The target was the YlqD protein from Halalkalibacter, possibly a single domain of it.

Target sequence: MKVIRSITVKYIVTEQKKAEIIAQFEQNLLQTKREIEQLTFQLHKALHDAAEHQHYRIKERFQKDLTIREDKLKNIAFQINQAESLTIGMEIEGEKVDSILEVEIGQPWSNLNQPAEIIVKDGIIQEIREGR

Starting nanobody (VHH), numbered sequentially: QVQLQESGGGLVQPGGSLRLSCAASGSTSGIFTMGWYRQAPGKQRELVAAITRGGNTIYADSVKGRFTISRDNAKNTVYLQMNSLKPEDTAVYYCTATDLLTQNQYWGQGTQVTVSS

Modelled complex:
């Protein structure tokens, strides 16, 4: 009888993998910076177009949106700075993939419960851990 | 999928202390950064503190010197020790975690902290 078993994929942190992780954080940072620039431009345009008695409420509305992005930007920048210190050679957990396991009467039940892992280094399977 | 569960909130007098905990469960080995945000009624959510897997921290200026974030990587649990509490610290405190590979951000349900005389 065939059953499906989940396998954990783990990635070895190499210099290349570390650079890929940092680049993704940097794209998120740049996107957040662009949103701040767009909101700032929209704020200035709205103030220019509005009567003075409306300015406080306009500033207050935009300030809420700006604060959200500014806090997000601080957190992303913190993560980039700390990602530079990732330890080369550490394993990080990625996705799960399904595998097919053949089971027969008389086999130990523990065969279904054994964790299995695939270790990937720079796109190449380095190790397959079948549990015990 | 990561689930976050906060605990430790409550009512405390000004000058008192509380310790918040947040346990992460699910696919937790990819979690890079854990942290705390807070939201007072009628205000925007703000960063309180964050900590990386390696133990490096940031704090909001308003809590520096009074709050300490720490992390037990083996338990996937983050703690916030809050000392010298002020009425201004009254808020719902949310735990957050960021996955390293996907960079998805996860949020807890929040725990209420009330500081009143």
């Amino acid at each position: 009888m065939k059953v499906i078993r989940s396998i954990t994929v783990k990635y070895i942190v190499t210099e290349q993998k570390k650079a890929e992780i940092i680049a993704q954080f940097e794209q998120n940072l740049l996107q957040t910076k662009r949103e701040i620039e767009q909101l700032t431009f929209q704020l200035h345009k709205a103030l220019h177009d509005a009567a003075e008695h409306q300015h406080y409420r306009i500033k207050e509305r935009f300030q809420k949106d700006l604060t959200i992005r500014e806090d997000k930007l601080k957190n992303i920048a913190f993560q980039i700075n700390q990602a530079e210190s990732l330890t080369i050679g550490m394993e990080i957990e990625g996705e799960k993939v399904d595998s097919i396991l053949e089971v027969e009467i008389g086999q130990p039940w523990s065969n279904l419960n054994q964790p299995a892992e695939i270790i990937v280094k720079d796109g190449i399977i380095q190790e397959i851990r079948e549990g015990r | 999928q990561v689930q976050l569960q906060e605990s430790g909130g409550g009512l405390v007098q000004p000058g008192g202390s509380l310790r918040l905990s947040c346990a992460a469960s699910g696919s937790t080995s990819g979690i890079f950064t854990m942290g705390w945000y807070r939201q007072a009624p009628g205000k925007q959510r703000e960063l309180v503190a964050a900590i990386t897997r390696g133990g490096n921290t940031i704090y909001a200026d308003s809590v520096k010197g009074r709050f300490t974030i720490s992390r037990d990587n083996a338990k996937n649990t983050v703690y916030l020790q809050m000392n010298s509490l002020k009425p201004e610290d009254t808020a719902v405190y949310y735990c957050t975690a960021t996955d390293l590979l996907t960079q998805n951000q996860y949020w807890g349900q929040g725990t209420q902290v009330t500081v009143s005389s």

All structures and effects on binding were computed rather than measured.

## Mutant 1: Q103K

Binder Q103, in CDR3, lay against target Q24 and F25 and hydrogen-bonded to N28 and the backbone of I21 and F25. Q103K was predicted to diminish binding and was discarded. The mutant could not be placed reliably, but lysine, which cannot accept hydrogen bonds, may have been a poor substitute for the amide.

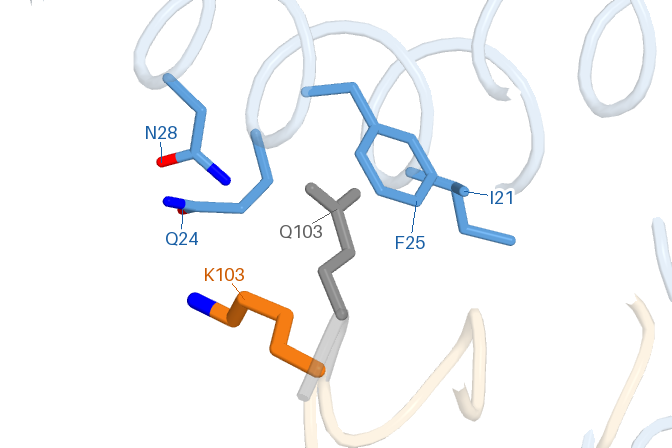
Q103K near target I21, Q24, F25 and N28, with the old side chain gray, the new one orange and target residues blue. Only one of the repeated predictions is pictured each time, with dashes for its possible hydrogen bonds; some don't hold up in repeat predictions, and the text doesn't count them.

## Mutant 2: R53L

Binder R53, in CDR2, had no consistent contact with the target. R53L left predicted binding essentially unchanged and was not kept. Leucine also found no partner.

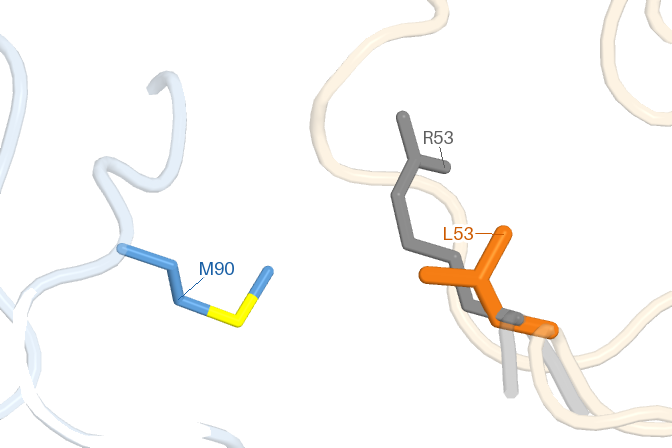
R53L with target M90.

## Mutant 3: Q105L

Binder Q105, in CDR3, only grazed target N75. The predicted effect of Q105L was neutral, and the starting design was retained. The marginal contact disappeared, apparently at no cost.

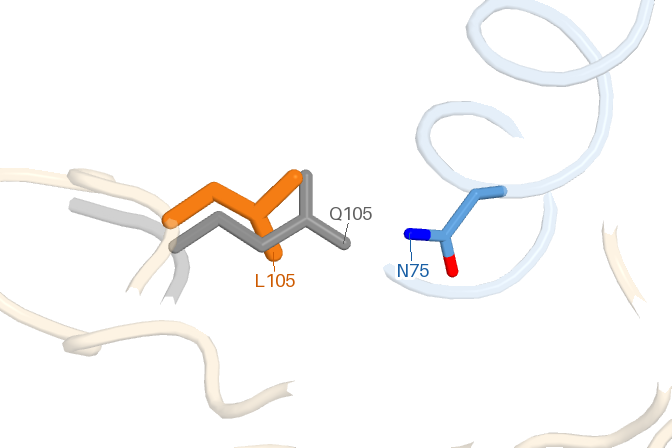
Q105L with target N75.

## Mutant 4: T52S

Binder T52, in CDR2, rested on the target helix bearing F78 and Q82. The T52S mutant was expected to be a much stronger binder and became the best design so far. Serine kept this packing and added a hydrogen bond to Q82, while binder framework residue L47 gained a backbone hydrogen bond to target D71 and contact with K74. Removing a methyl group probably let the nanobody settle closer along the helix.

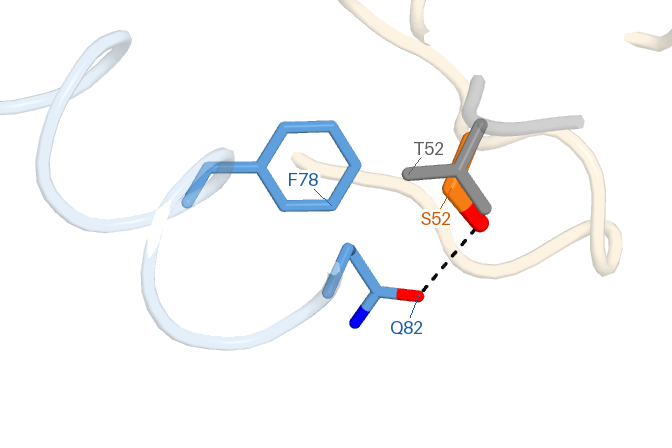
T52S with target F78 and Q82.

## Mutant 5: S52Y

S52Y replaced the binder's new serine, which touched target F78 and hydrogen-bonded to Q82. The predicted effect was strongly negative, and serine stayed. Tyrosine still touched both residues but hydrogen-bonded to target S85 instead, and binder L47 lost its new contacts. The ring was probably too large for a close fit.

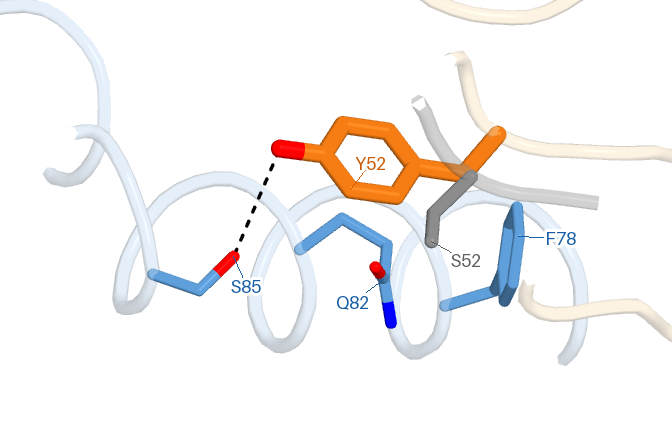
S52Y with target F78, Q82 and S85.

## Mutant 6: T33Y

Binder T33, in CDR1, packed against target F78 and hydrogen-bonded to Q79. T33Y gave a poorer predicted binder and was dropped. Tyrosine reached target F25, Q79 and Q82, but binder F32 lost those same partners. Despite new hydrogen bonds, the ring seemed to have displaced a useful neighbour.

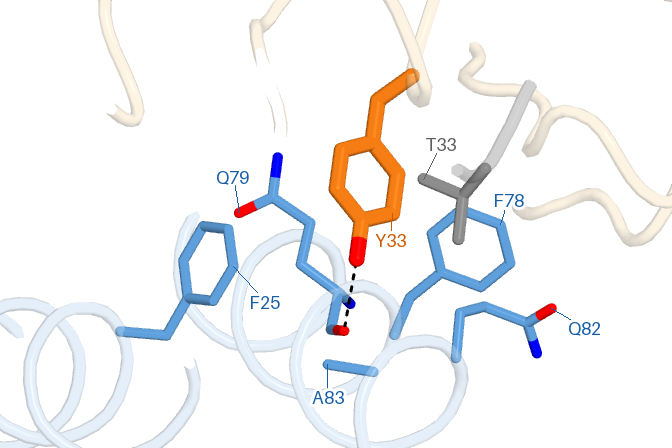
T33Y with target F25, F78, Q79, Q82 and A83.

## Mutant 7: S29I

Binder S29, in CDR1, hydrogen-bonded to E93 on a target strand. S29I was predicted to diminish binding sharply and was rejected. Isoleucine made no lasting contact, the nanobody shifted, and binder F32 left target F25, Q79 and Q82. Binder D61 gained a salt bridge to target K74, but binder K43 approached the like-charged target K64. A bulky, branched side chain probably did not fit beside the strand.

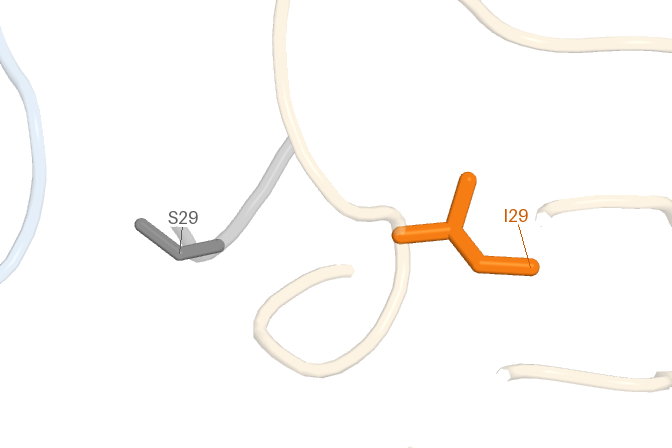
S29I, with the earlier binder superimposed on the mutant's pose.

## Mutant 8: S52M

Binder S52, which sat on target F78 and hydrogen-bonded to Q82, was next mutated to methionine. S52M was expected to be a far weaker binder and was not kept. No dependable pose emerged, although the result agreed with the other variants in suggesting little room here.

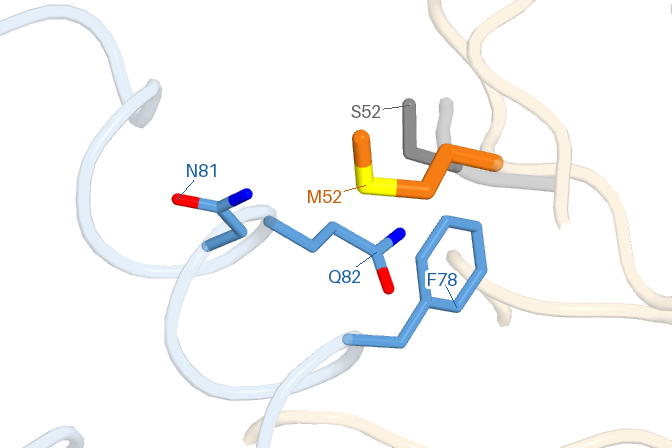
S52M with target F78, N81 and Q82.

## Mutant 9: L101F

Binder L101, in CDR3, covered the target strand residues Y11 and I92. The predicted effect of L101F was negative, so leucine remained. Phenylalanine kept both partners and also reached target K17 and I21. These contacts did not explain the decline, though a rigid ring may have fitted less well than an aliphatic chain.

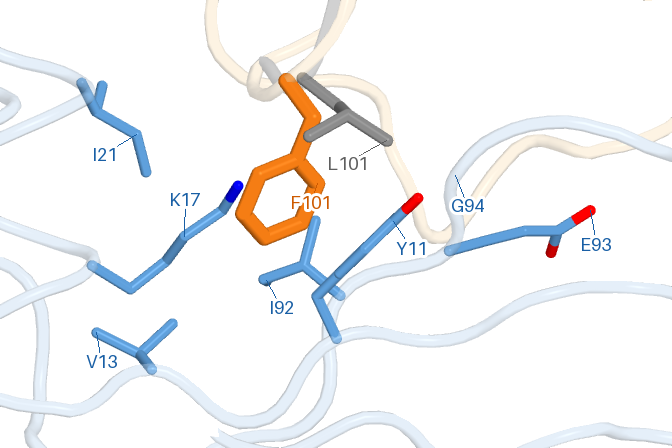
L101F with target Y11, K17, I21 and I92.

## Mutant 10: G30A/F32Y/T33N/I51V

In the binder, F32 packed against target F25, Q79, Q82 and A83, and T33 touched F78 and hydrogen-bonded to Q79. G30 and I51 merely brushed target E93 and F78, respectively. The combined mutant was a much poorer predicted binder and was discarded. Y32 touched only target L86, N33 lacked the bond to Q79, and A30 and V51 remained peripheral. Disruption at positions 32 and 33 was a plausible cause, but no mutation was tested alone.

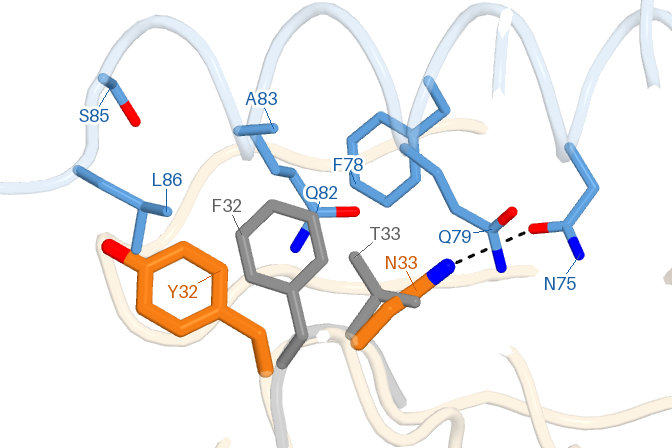
F32Y and T33N with target F78, Q79, Q82, A83 and L86.

## Mutant 11: R53L

R53L was revisited in the S52 background, where binder R53 lightly touched target M90. Predicted binding again held steady, and arginine was retained. Leucine made the same faint contact, suggesting that this position contributed little.

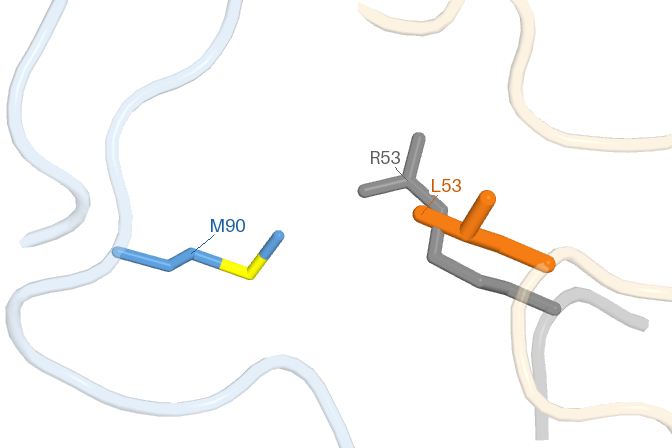
R53L with target M90.

## Mutant 12: L101I

Binder L101, lying on target Y11 and I92, was exchanged for its isomer. L101I was expected to bind about equally well and was not adopted at this stage. Isoleucine preserved both contacts and added target G94, so either aliphatic shape appeared acceptable.

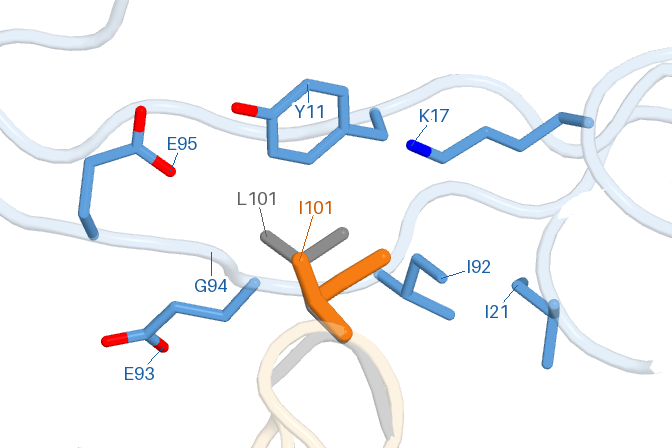
L101I with target Y11, I92 and G94.

## Mutant 13: S29T/G30D/L101N/Q103H

Binder S29 hydrogen-bonded to target E93, which G30 skimmed. Binder L101 covered target Y11 and I92, and Q103 bonded to I21, F25 and N28. Together, the mutations were predicted to diminish binding greatly, and none was kept. D30 and N101 formed hydrogen bonds to the E93 backbone, but T29 lost its bond, H103 bonded only to I21, and binder L47 released target D71 and K74. These losses, and a polar residue on a hydrophobic patch, may have outweighed the gains, though their effects could not be separated.

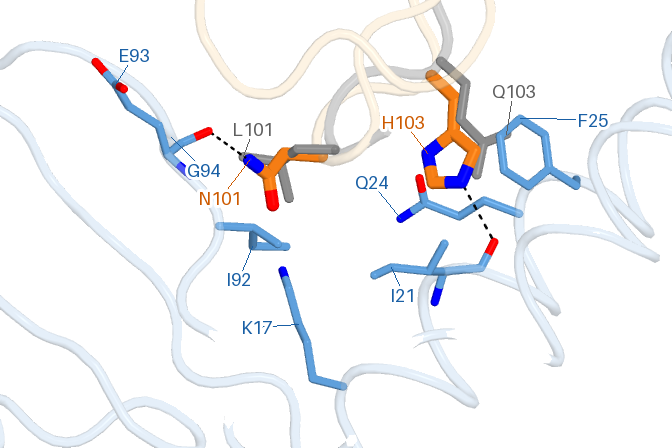
Q103H and L101N with target I21, Q24, F25, I92 and E93.

## Mutant 14: G54F/T57S/I58Q/L101I

In the binder's CDR2, G54 had no stable partner, T57 grazed target F78, and I58 packed against K74 and F78. Binder L101 lay on target Y11 and I92. This combination was predicted to boost binding and became the best design so far. F54 reached target S85 and L86, Q58 kept F78 but not K74, and S57 and I101 matched their predecessors' contacts. Since L101I alone had been neutral, the gain probably arose in CDR2, perhaps from the added hydrophobic contact, although G54F was never isolated.

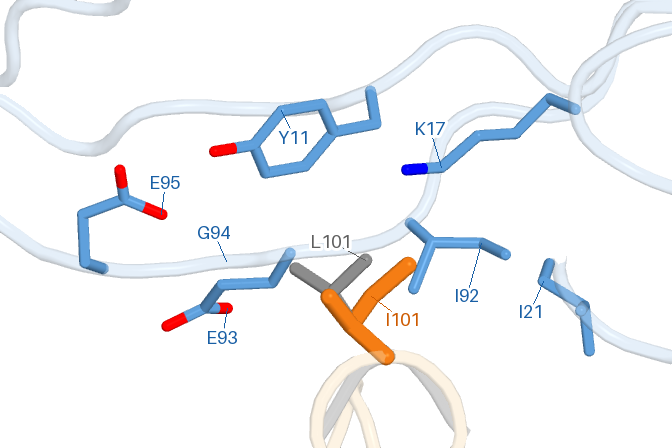
L101I with target Y11, I92 and G94.

## Mutant 15: S29A

Binder S29 both touched and hydrogen-bonded to target E93. S29A had no appreciable predicted effect, and serine was kept. Alanine maintained the contact without the hydrogen bond. Set beside S29I, this suggested that small size mattered more than the hydroxyl.

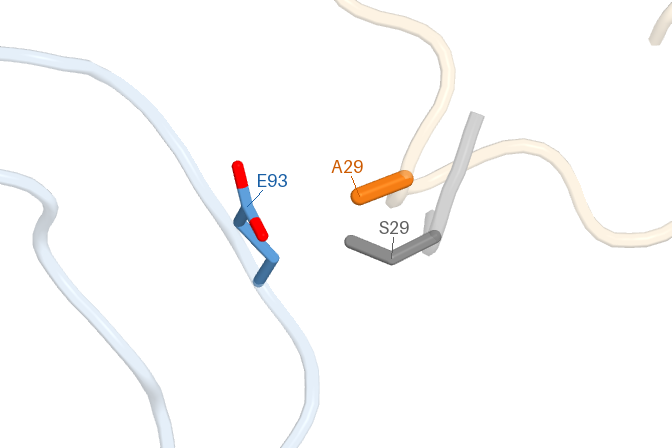
S29A with target E93.

## Mutant 16: Q103W

Binder Q103 still lay on target Q24 and F25 and bonded to I21, F25 and N28. Q103W was expected to be a much weaker binder and was rejected. Tryptophan preserved the packing but none of the hydrogen bonds. As with lysine, the site probably required glutamine's particular reach and amide group.

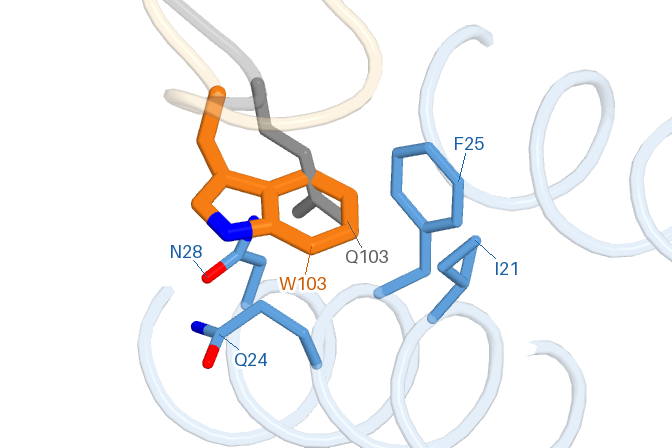
Q103W with target I21, Q24, F25 and N28.

## Mutant 17: D99T

Binder D99, in CDR3, made no persistent target contact. D99T was a better predicted binder and was carried forward. Threonine did not engage the target either, but binder I101 gained contact with target G94, and binder T102 with E95. The effect was probably indirect, through a change in loop shape or the removal of a negative charge from a loop facing the acidic strand.

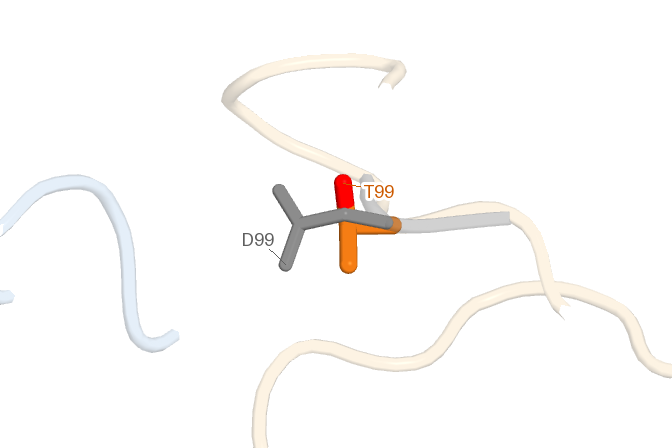
D99T in the binder's CDR3.

## Overall best design and target preferences

The best design overall was T52S/G54F/T57S/I58Q/D99T/L101I, which had a confidently modelled interface and was expected to be a much stronger binder than the starting nanobody.

Final sequence: QVQLQESGGGLVQPGGSLRLSCAASGSTSGIFTMGWYRQAPGKQRELVAAISRFGNSQYADSVKGRFTISRDNAKNTVYLQMNSLKPEDTAVYYCTATTLITQNQYWGQGTQVTVSS

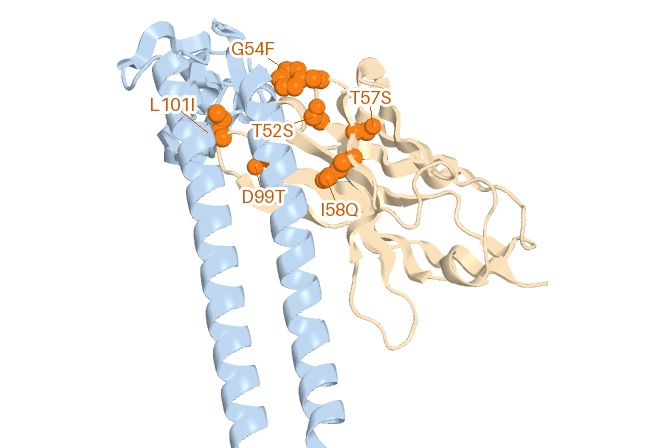
The final complex, with the target pale blue, the binder pale orange and mutated side chains as orange spheres.

Along the target helix bearing F78, Q79 and Q82, the predictions favored a close fit, with serine at binder position 52, phenylalanine at 32 and threonine at 33. Binder N56, T98 and Q58 added hydrogen bonds to target Q82, Q79 and N75, respectively, while F54 covered S85 and L86 and framework L47 met D71.

On the hydrophobic patch around target Y11, I21 and I92, the favored designs placed binder L100 beside leucine or isoleucine at 101, with threonine preferred to aspartate at 99. Glutamine at binder position 103 suited the helix bearing target I21, F25 and N28, and a small residue at 29 suited target E93. Binder positions 53 and 105 tolerated leucine without benefit.

The predictions disfavored bulky side chains at binder positions 29, 33 and 52, phenylalanine at 101, and the tested replacements of Q103. New contacts were generally not worth displacing existing ones.